# Designing a minibinder for a bacterial 3'-5' exonuclease domain-containing protein

Target sequence: MTTPETLVARTADELDYAYRVLAESPDLGCDTETAGFDARHCRLLSVQVSDGRFAVLVPASEGVALGPLAQLLASSDHLKIFHNAKFDLRFLGEAGYTVRRVYDSMIAEKLITRGADQSNSLAETLYRYFAVDLDKTQRETFTSKSWDGRWTPELVEYALSDVRHLPELKRRQTEWLERLRLTDEFAVKMAKLRPSEAAAGAADEEGDASGDARAVNY

Starting binder sequence: MTLDEKFQAVLKESNSSITRKIIRMYKRIKGLGDNDSVLLFLQRQFEFAVKKRDIYQLKILRIAAEDMVSESEKFVILLKKIEEKIKEFS

Backbone model:
């Protein structure tokens, strides 16, 4: 049997399949596509989740709910890795989804590169770590009023092209946070993503699972 | 030429965000005194620069590796590899 590298999940069976594959990994790359910047006024168009080898897109623009994948977002056993998590968490929250145990790769990269004159966008970050050149040609489609909401293979590949790299990005950044002695400062920055319980949410002092616990709970 | 003057000479030819990041990160990591972390950083950036065939990154990495040759034979080995790739891509 082979596991598909990508899936656009529209049915209950497809959502169940994606859940079973992704639940095996402790680190999940997550991303969204949206019609704009304001979660109260702009639609959530899709949710993407990847363990680095498999990636799923759930087309929220087509009315597809996350189903069992919402359990992965809410799971304390799985780390959810976002780049600029505050943005995605606002949209997911407006859509009614709870997200627990969050790591923000943009916060990590800002600390690692502090004092350098450079961008910390996801595209620039993935280029610096992995020599990945993301195709930006589809970016404007999601904000176009003329977009019909259909997920062509090209749009799907665009939406999945970066999320696959988030688990390895987190591992590389965790190594640099440790070597640069930034783990405590990172935990402080991450705590501000959930001000009501941020200080109580810190988990362990070391290790991948415990080190990433400082990126816990939104 | 001082280390900074050597870096500035390369930046005059190619002042990209990634070459500036390499210089900043090298100085930051070297400042911690952990030669193993410096070596790891330079090795990973060398692999990246080779994959992208980016001669200006290789020139920055040559300067950094040369600055470190007195610390370990591993830096001498890395310097030779960088020089070979600069010649190959030139």
């Amino acid at each position: 049997m082979t596991t598909p590298e990508t899936l656009v999940a529209r049915t209950a069976d497809e959502l169940d399949y994606a859940y079973r594959v992704l639940a095996e990994s402790p680190d999940l790359g997550c991303d969204t596509e949206t019609a704009g910047f304001d979660a109260r006024h702009c639609r959530l168009l899709s949710v993407q989740v990847s363990d680095g080898r498999f990636a799923v897109l759930v087309p929220a623009s087509e009315g597809v709910a996350l189903g069992p994948l919402a359990q992965l977002l809410a799971s304390s056993d799985h780390l959810k890795i976002f780049h600029n998590a505050k943005f995605d968490l606002r949209f997911l929250g407006e859509a009614g989804y709870t997200v627990r145990r969050v790591y923000d790769s943009m916060i990590a990269e800002k600390l690692i590169t502090r004092g350098a004159d450079q961008s910390n966008s996801l595209a620039e970050t993935l280029y610096r770590y992995f020599a990945v050149d993301l195709d930006k040609t589809q970016r404007e489609t999601f904000t176009s009023k003329s977009w019909d909401g259909r997920w062509t293979p090209e749009l799907v590949e665009y939406a999945l092209s970066d999320v696959r790299h988030l688990p390895e990005l987190k591992r590389r950044q965790t190594e640099w946070l440790e070597r640069l002695r930034l783990t405590d400062e990172f935990a402080v920055k991450m705590a501000k993503l959930r001000p009501s319980e941020a200080a109580a949410g810190a988990a362990d002092e070391e290790g991948d699972a415990s080190g990433d616990a400082r990126a816990v709970n939104y | 030429m001082t280390l900074d003057e050597k870096f500035q000479a390369v930046l005059k030819e190619s002042n990209s965000s990634i070459t500036r990041k390499i210089i900043r990160m090298y100085k930051r990591i070297k400042g911690l005194g952990d030669n193993d972390s410096v070596l790891l950083f330079l090795q990973r950036q060398f692999e990246f620069a080779v994959k992208k065939r980016d001669i200006y990154q290789l020139k920055i990495l040559r300067i950094a590796a040369e600055d470190m040759v007195s610390e370990s034979e591993k830096f001498v080995i890395l310097l030779k590899k960088i020089e070979e790739k600069i010649k190959e891509f030139s």

All structures and outcomes here are computed predictions, judged at the binding interface rather than measured.

## Trial 1: R44K

Problem: The starting binder is our first reference. Its R44, in helix 3, forms a salt bridge with target E175 near the like-charged R172. Would R44K improve predicted binding?

Solution: No, a setback, so R44 stays. Lysine keeps the charge, but the variant cannot be placed reliably on the target, leaving no contacts to explain the loss.

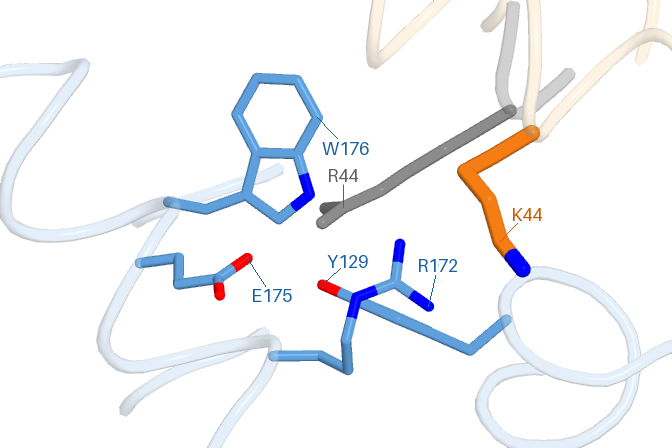
R44K, with the old side chain in gray, the new one in orange, and target Y129, R172, E175 and W176 in blue. Here and below, any dashes link polar atoms that lie close in one sampled model; the text goes by what most predictions agree on, which may be fewer bonds.

## Trial 2: F41V

Problem: Binder F41, in helix 3, rests against target W176. State whether F41V is favourable or unfavourable for predicted binding.

Solution: Unfavourable, and F41 stays. The variant's position on the target is uncertain, but valine is plausibly too small to replace the contact between aromatic rings.

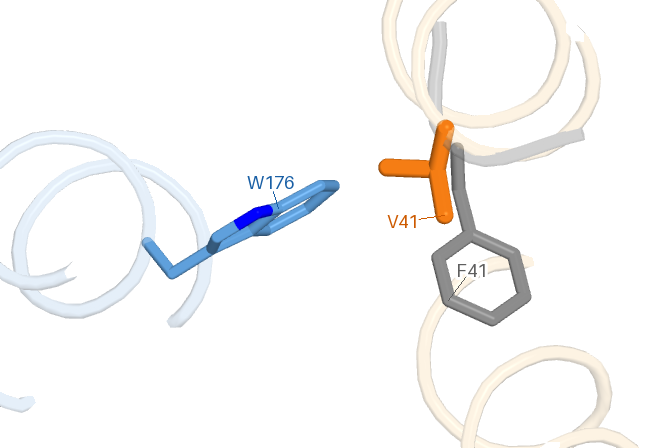
F41V, overlaid on the reference's pose, with target W176.

## Trial 3: S17Y

Problem: Binder S17, in helix 2, only grazes target Q118 and E124. How would you describe the predicted impact of S17Y?

Solution: Negligible, most likely, so S17 remains. Tyrosine meets target D117 and hydrogen-bonds to the S119 backbone, perhaps merely replacing interactions with water.

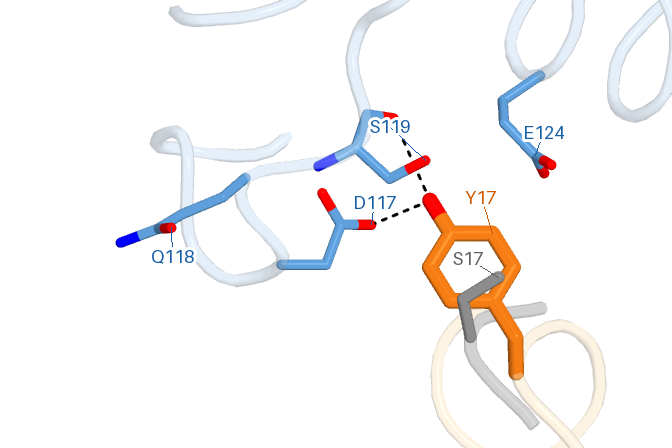
S17Y beside target D117, Q118, S119 and E124.

## Trial 4: K21Y

Problem: Binder K21, in helix 2, forms a salt bridge with target E109 and touches T113, Q118 and the positive R128. Would K21Y improve on the reference?

Solution: Yes, a large predicted improvement, and this variant becomes the reference. Y21 gives up the salt bridge but lies against target Q118 and R128. Binder L40 gains contact with target W176, while binder R28 leaves target L180. A neutral ring probably helps by packing beside R128 without repelling it.

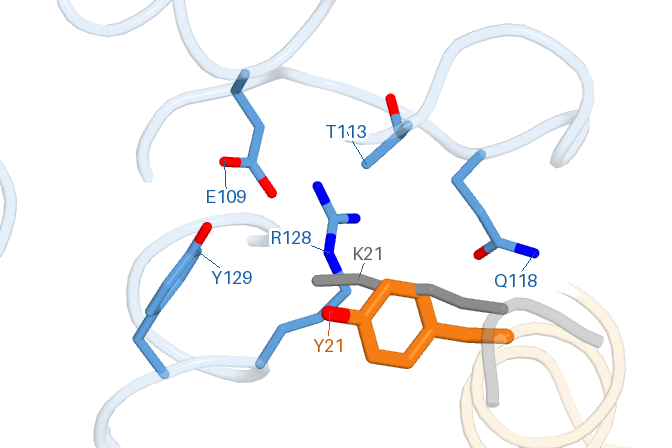
K21Y among target E109, T113, Q118, R128 and Y129.

## Trial 5: S14H

Problem: Binder S14 sits in a loop, with no lasting target contact. Is S14H favourable or unfavourable for predicted binding?

Solution: Neither; it looks neutral, and S14 stays. Histidine also makes no consistent contact, suggesting that this position lies outside the interface.

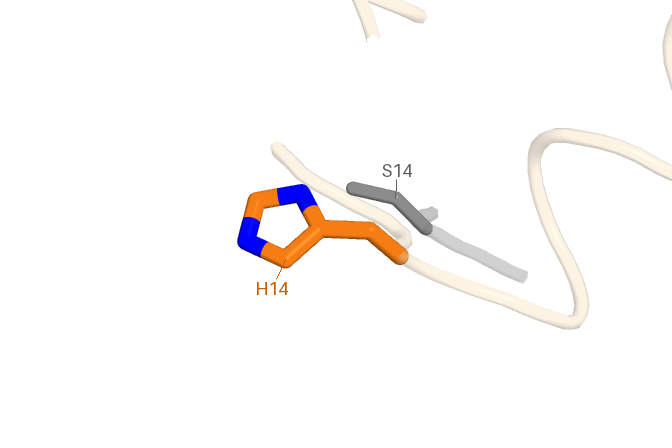
S14H, with no target residue near enough to show.

## Trial 6: F48Y

Problem: Binder F48, in helix 3, lies against target Y127, R128 and A131. What impact on binding would you expect from F48Y?

Solution: Negligible in the prediction, so the reference stands. Y48 touches target Y129, F130 and A131, and hydrogen-bonds to R172 and the Y129 backbone. Binder Q45 and Q57 gain hydrogen bonds to the target's R128 backbone and Y127, respectively, while binder Y21 loses target Q118. That loss and the cost of burying polar groups may offset the gains.

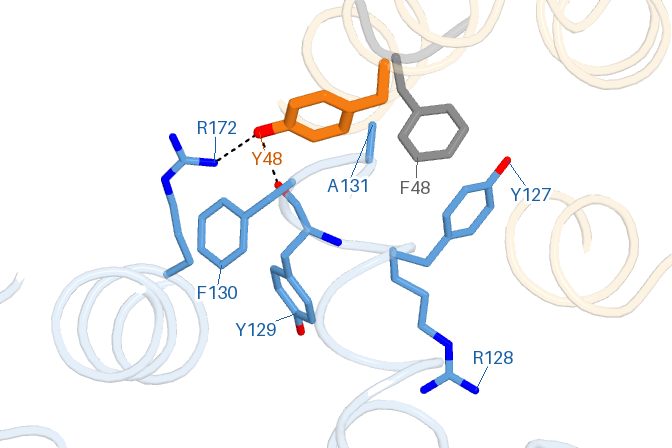
F48Y with target Y127 through A131 and R172.

## Trial 7: R24A

Problem: Binder R24, in helix 2, touches target A116. Would swapping the reference for the R24A variant improve predicted binding?

Solution: Yes, an improvement, and the change is carried forward. Alanine still touches target A116. It may preserve the useful contact while shedding a flexible, charged side chain that had no salt bridge to the target.

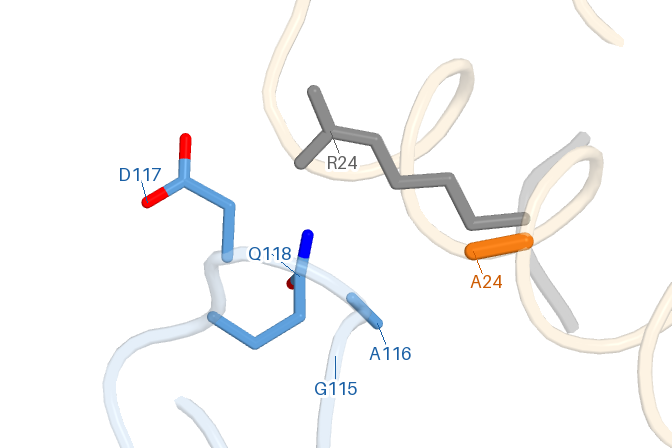
R24A beside target G115, A116, D117 and Q118.

## Trial 8: R44Q

Problem: In helix 3, binder R44 pairs with target E175 and presses against the positive R172. State whether R44Q is favourable or unfavourable for predicted binding.

Solution: Neither, so R44 remains. Glutamine trades those contacts for a hydrogen bond to target W176. Binder S37 gains contact with that tryptophan, binder K51 bonds to the target F130 backbone, and binder R20 loses its salt bridge to target D117. New contacts and reduced repulsion may balance the lost charge pairs.

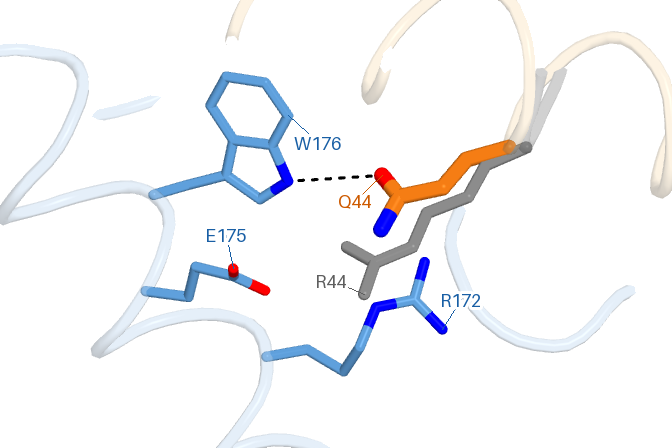
R44Q with target R172, E175 and W176.

## Trial 9: L32Y

Problem: Binder L32, in helix 2, sits against target L180. How would you describe the predicted impact of L32Y?

Solution: Most likely negligible, and L32 stays. Tyrosine keeps contact with target L180, hydrogen-bonds to its backbone and reaches R181. Leucine may already supply the packing that matters.

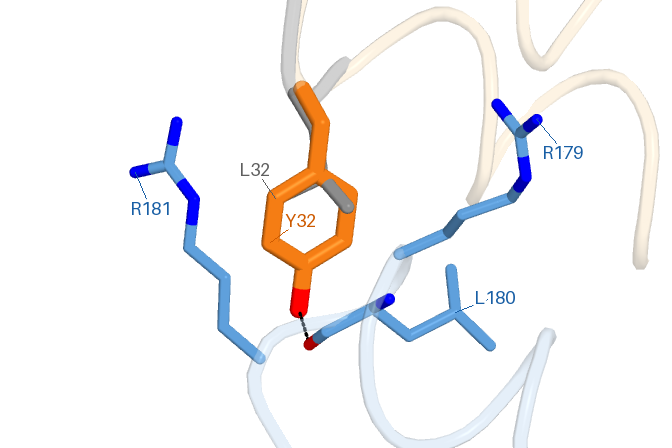
L32Y beside target R179, L180 and R181.

## Trial 10: F48V

Problem: In helix 3, binder F48 still contacts target Y127, R128 and A131. Would F48V improve on the reference?

Solution: Yes, predicted binding improves, making this the new reference. V48 touches only target A131, but binder I18 now meets target Y127 and R128, and binder R28 regains target L180. Since tyrosine performed like phenylalanine here, removing the bulky ring may be what lets helix 2 settle against the target, despite binder R20 losing its salt bridge to target D117.

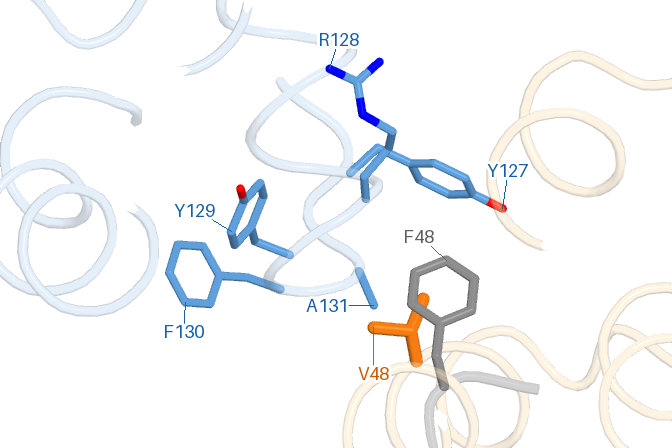
F48V with target Y127 through A131.

## Trial 11: S37N

Problem: Binder S37, in helix 3, hydrogen-bonds to target R179. Is S37N favourable or unfavourable for predicted binding?

Solution: Neither; it looks neutral, and S37 stays. Asparagine keeps that bond, adds one to the target R179 backbone, and nestles against W176 and R179. Binder M25 replaces Y21 against target T113, while binder S17 loses its hydrogen bonds to target Q118. The gains and losses plausibly cancel.

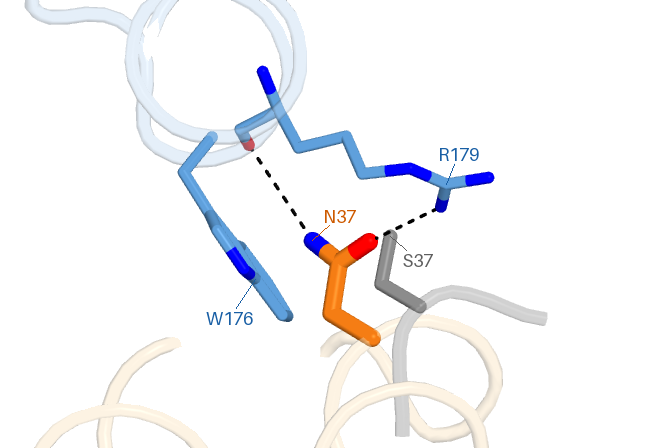
S37N beside target W176 and R179.

## Trial 12: L40R

Problem: Binder L40, in helix 3, leans on target W176 and R179. What is the expected impact of L40R?

Solution: Probably negligible, so L40 remains. Arginine forms a salt bridge with target E175, and binder D36 forms one with target R179. The likely price is leucine's lost packing, a like charge near R179, and a lost hydrogen bond between binder S17 and target Q118.

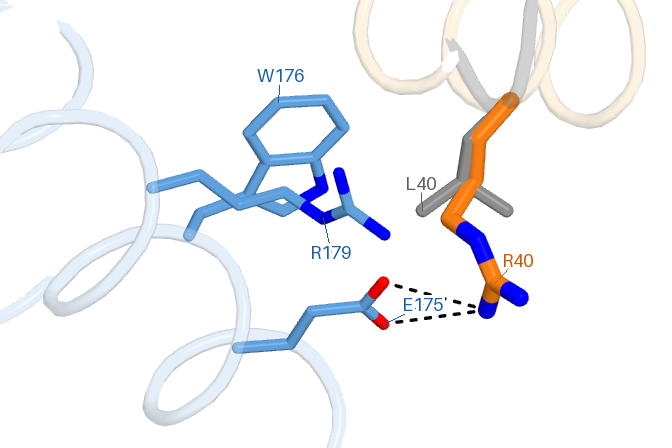
L40R with target E175, W176 and R179.

## Trial 13: K52M

Problem: Binder K52, in helix 3, touches target Y127 and A131 and forms a salt bridge with D133. Would K52M improve predicted binding?

Solution: No, it's a lateral change, and K52 stays. Methionine keeps the packing, but the salt bridge disappears, as does the hydrogen bond from binder Q57 to target Y127. Packing seems to matter more than charge here.

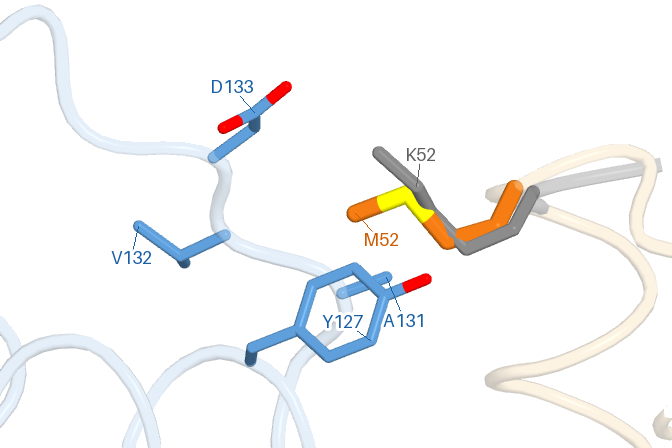
K52M beside target Y127, A131, V132 and D133.

## Trial 14: R44E

Problem: Binder R44, in helix 3, still pairs with target E175 while touching R172. State whether the charge reversal R44E is favourable or unfavourable for predicted binding.

Solution: Neither, and the reference holds. Glutamate touches target R172 and W176, forming a salt bridge with the first and a hydrogen bond with the second. Binder S37 gains contact with target W176, and binder Q45 bonds to the target R128 backbone. With both charges nearby, this position can apparently exchange one partner for another.

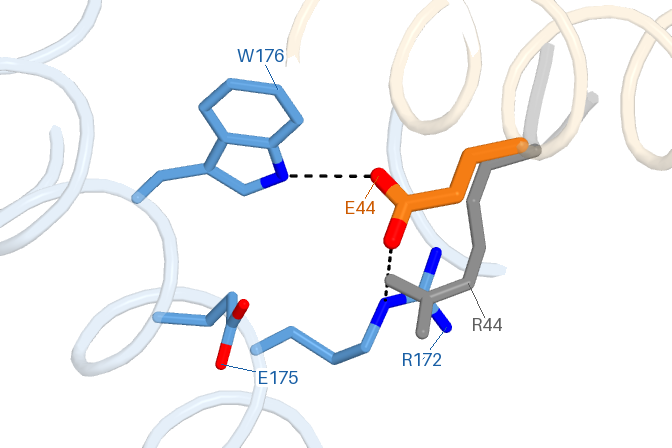
R44E with target R172, E175 and W176.

## Trial 15: L32I

Problem: Binder L32, in helix 2, contacts target L180. How would you describe the predicted impact of L32I?

Solution: Negligible, most likely, so L32 is kept. Isoleucine also rests on target L180. Together with the tyrosine result, this suggests that several hydrophobic shapes fit.

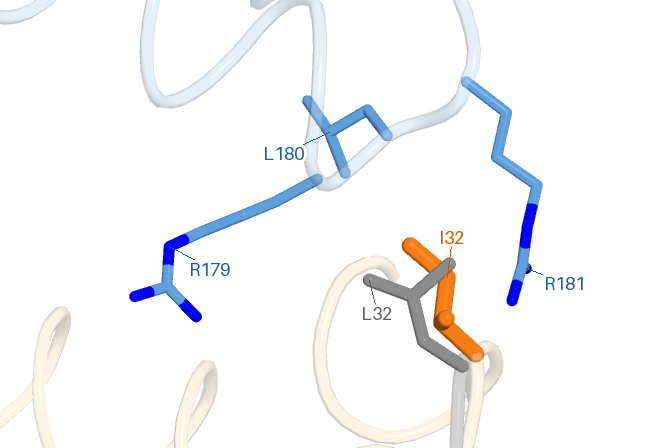
L32I beside target R179, L180 and R181.

## Trial 16: Q57M

Problem: Binder Q57, in helix 4, hydrogen-bonds to target Y127. Would Q57M improve on the reference?

Solution: No, the prediction is a sideways move, and Q57 stays. Methionine makes no lasting target contact, so the hydrogen bond probably contributes little.

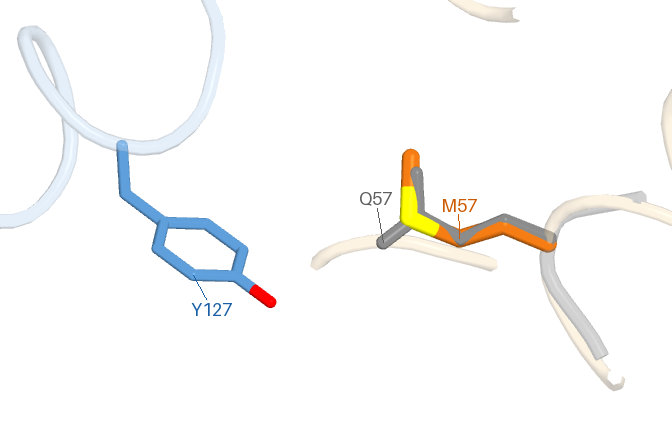
Q57M with target Y127.

## Trial 17: F7L

Problem: Binder F7, in helix 1, has no consistent target contact. Is F7L favourable or unfavourable for predicted binding?

Solution: Neither; it looks neutral, and F7 remains. Leucine does not engage the target either, which likely explains the result.

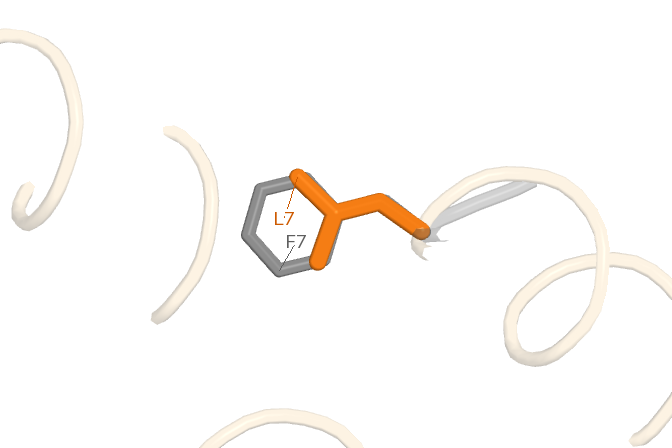
F7L, with no target residue close enough to draw.

## The best design

The best design combines K21Y, R24A and F48V. Its interface is modelled with confidence, and it is predicted to bind far better than the starting binder.

Final binder sequence: MTLDEKFQAVLKESNSSITRYIIAMYKRIKGLGDNDSVLLFLQRQFEVAVKKRDIYQLKILRIAAEDMVSESEKFVILLKKIEEKIKEFS

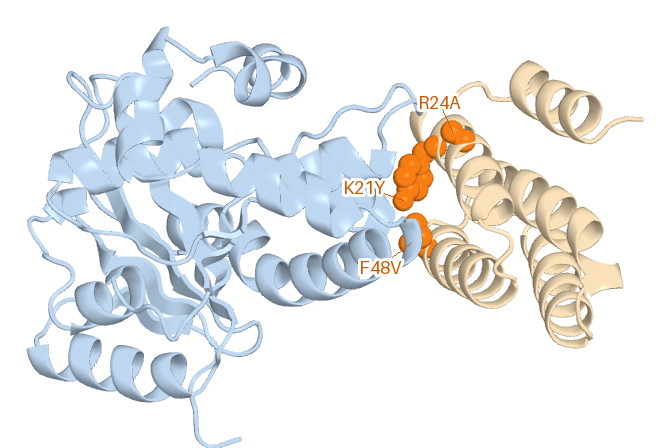
The final complex, with the target in pale blue, the binder in pale orange, and the side chains changed by K21Y, R24A and F48V as orange spheres.

## What this target wants from a binder

The predictions favour an interface carried by binder helices 2 and 3. They prefer a neutral aromatic at 21 beside target R128, a small side chain at 24 against target A116, and a compact hydrophobic one at 48 against target A131.

They also favour keeping the ring of binder F41 on target W176, which binder I29 and L40 touch as well. Binder I18 and M25 add packing, and binder R28 hydrogen-bonds to the backbone of target L111, I112 and R114, though these three positions were not varied. Binder position 32 accepts leucine, isoleucine or tyrosine, 44 accepts arginine, glutamine or glutamate, and 52 accepts lysine or methionine.

The predictions argue against lysine at 21 or 44, arginine at 24, valine at 41 and an aromatic ring at 48. Overall, they appear to reward well-sized, uncharged side chains more than extra hydrogen bonds or salt bridges.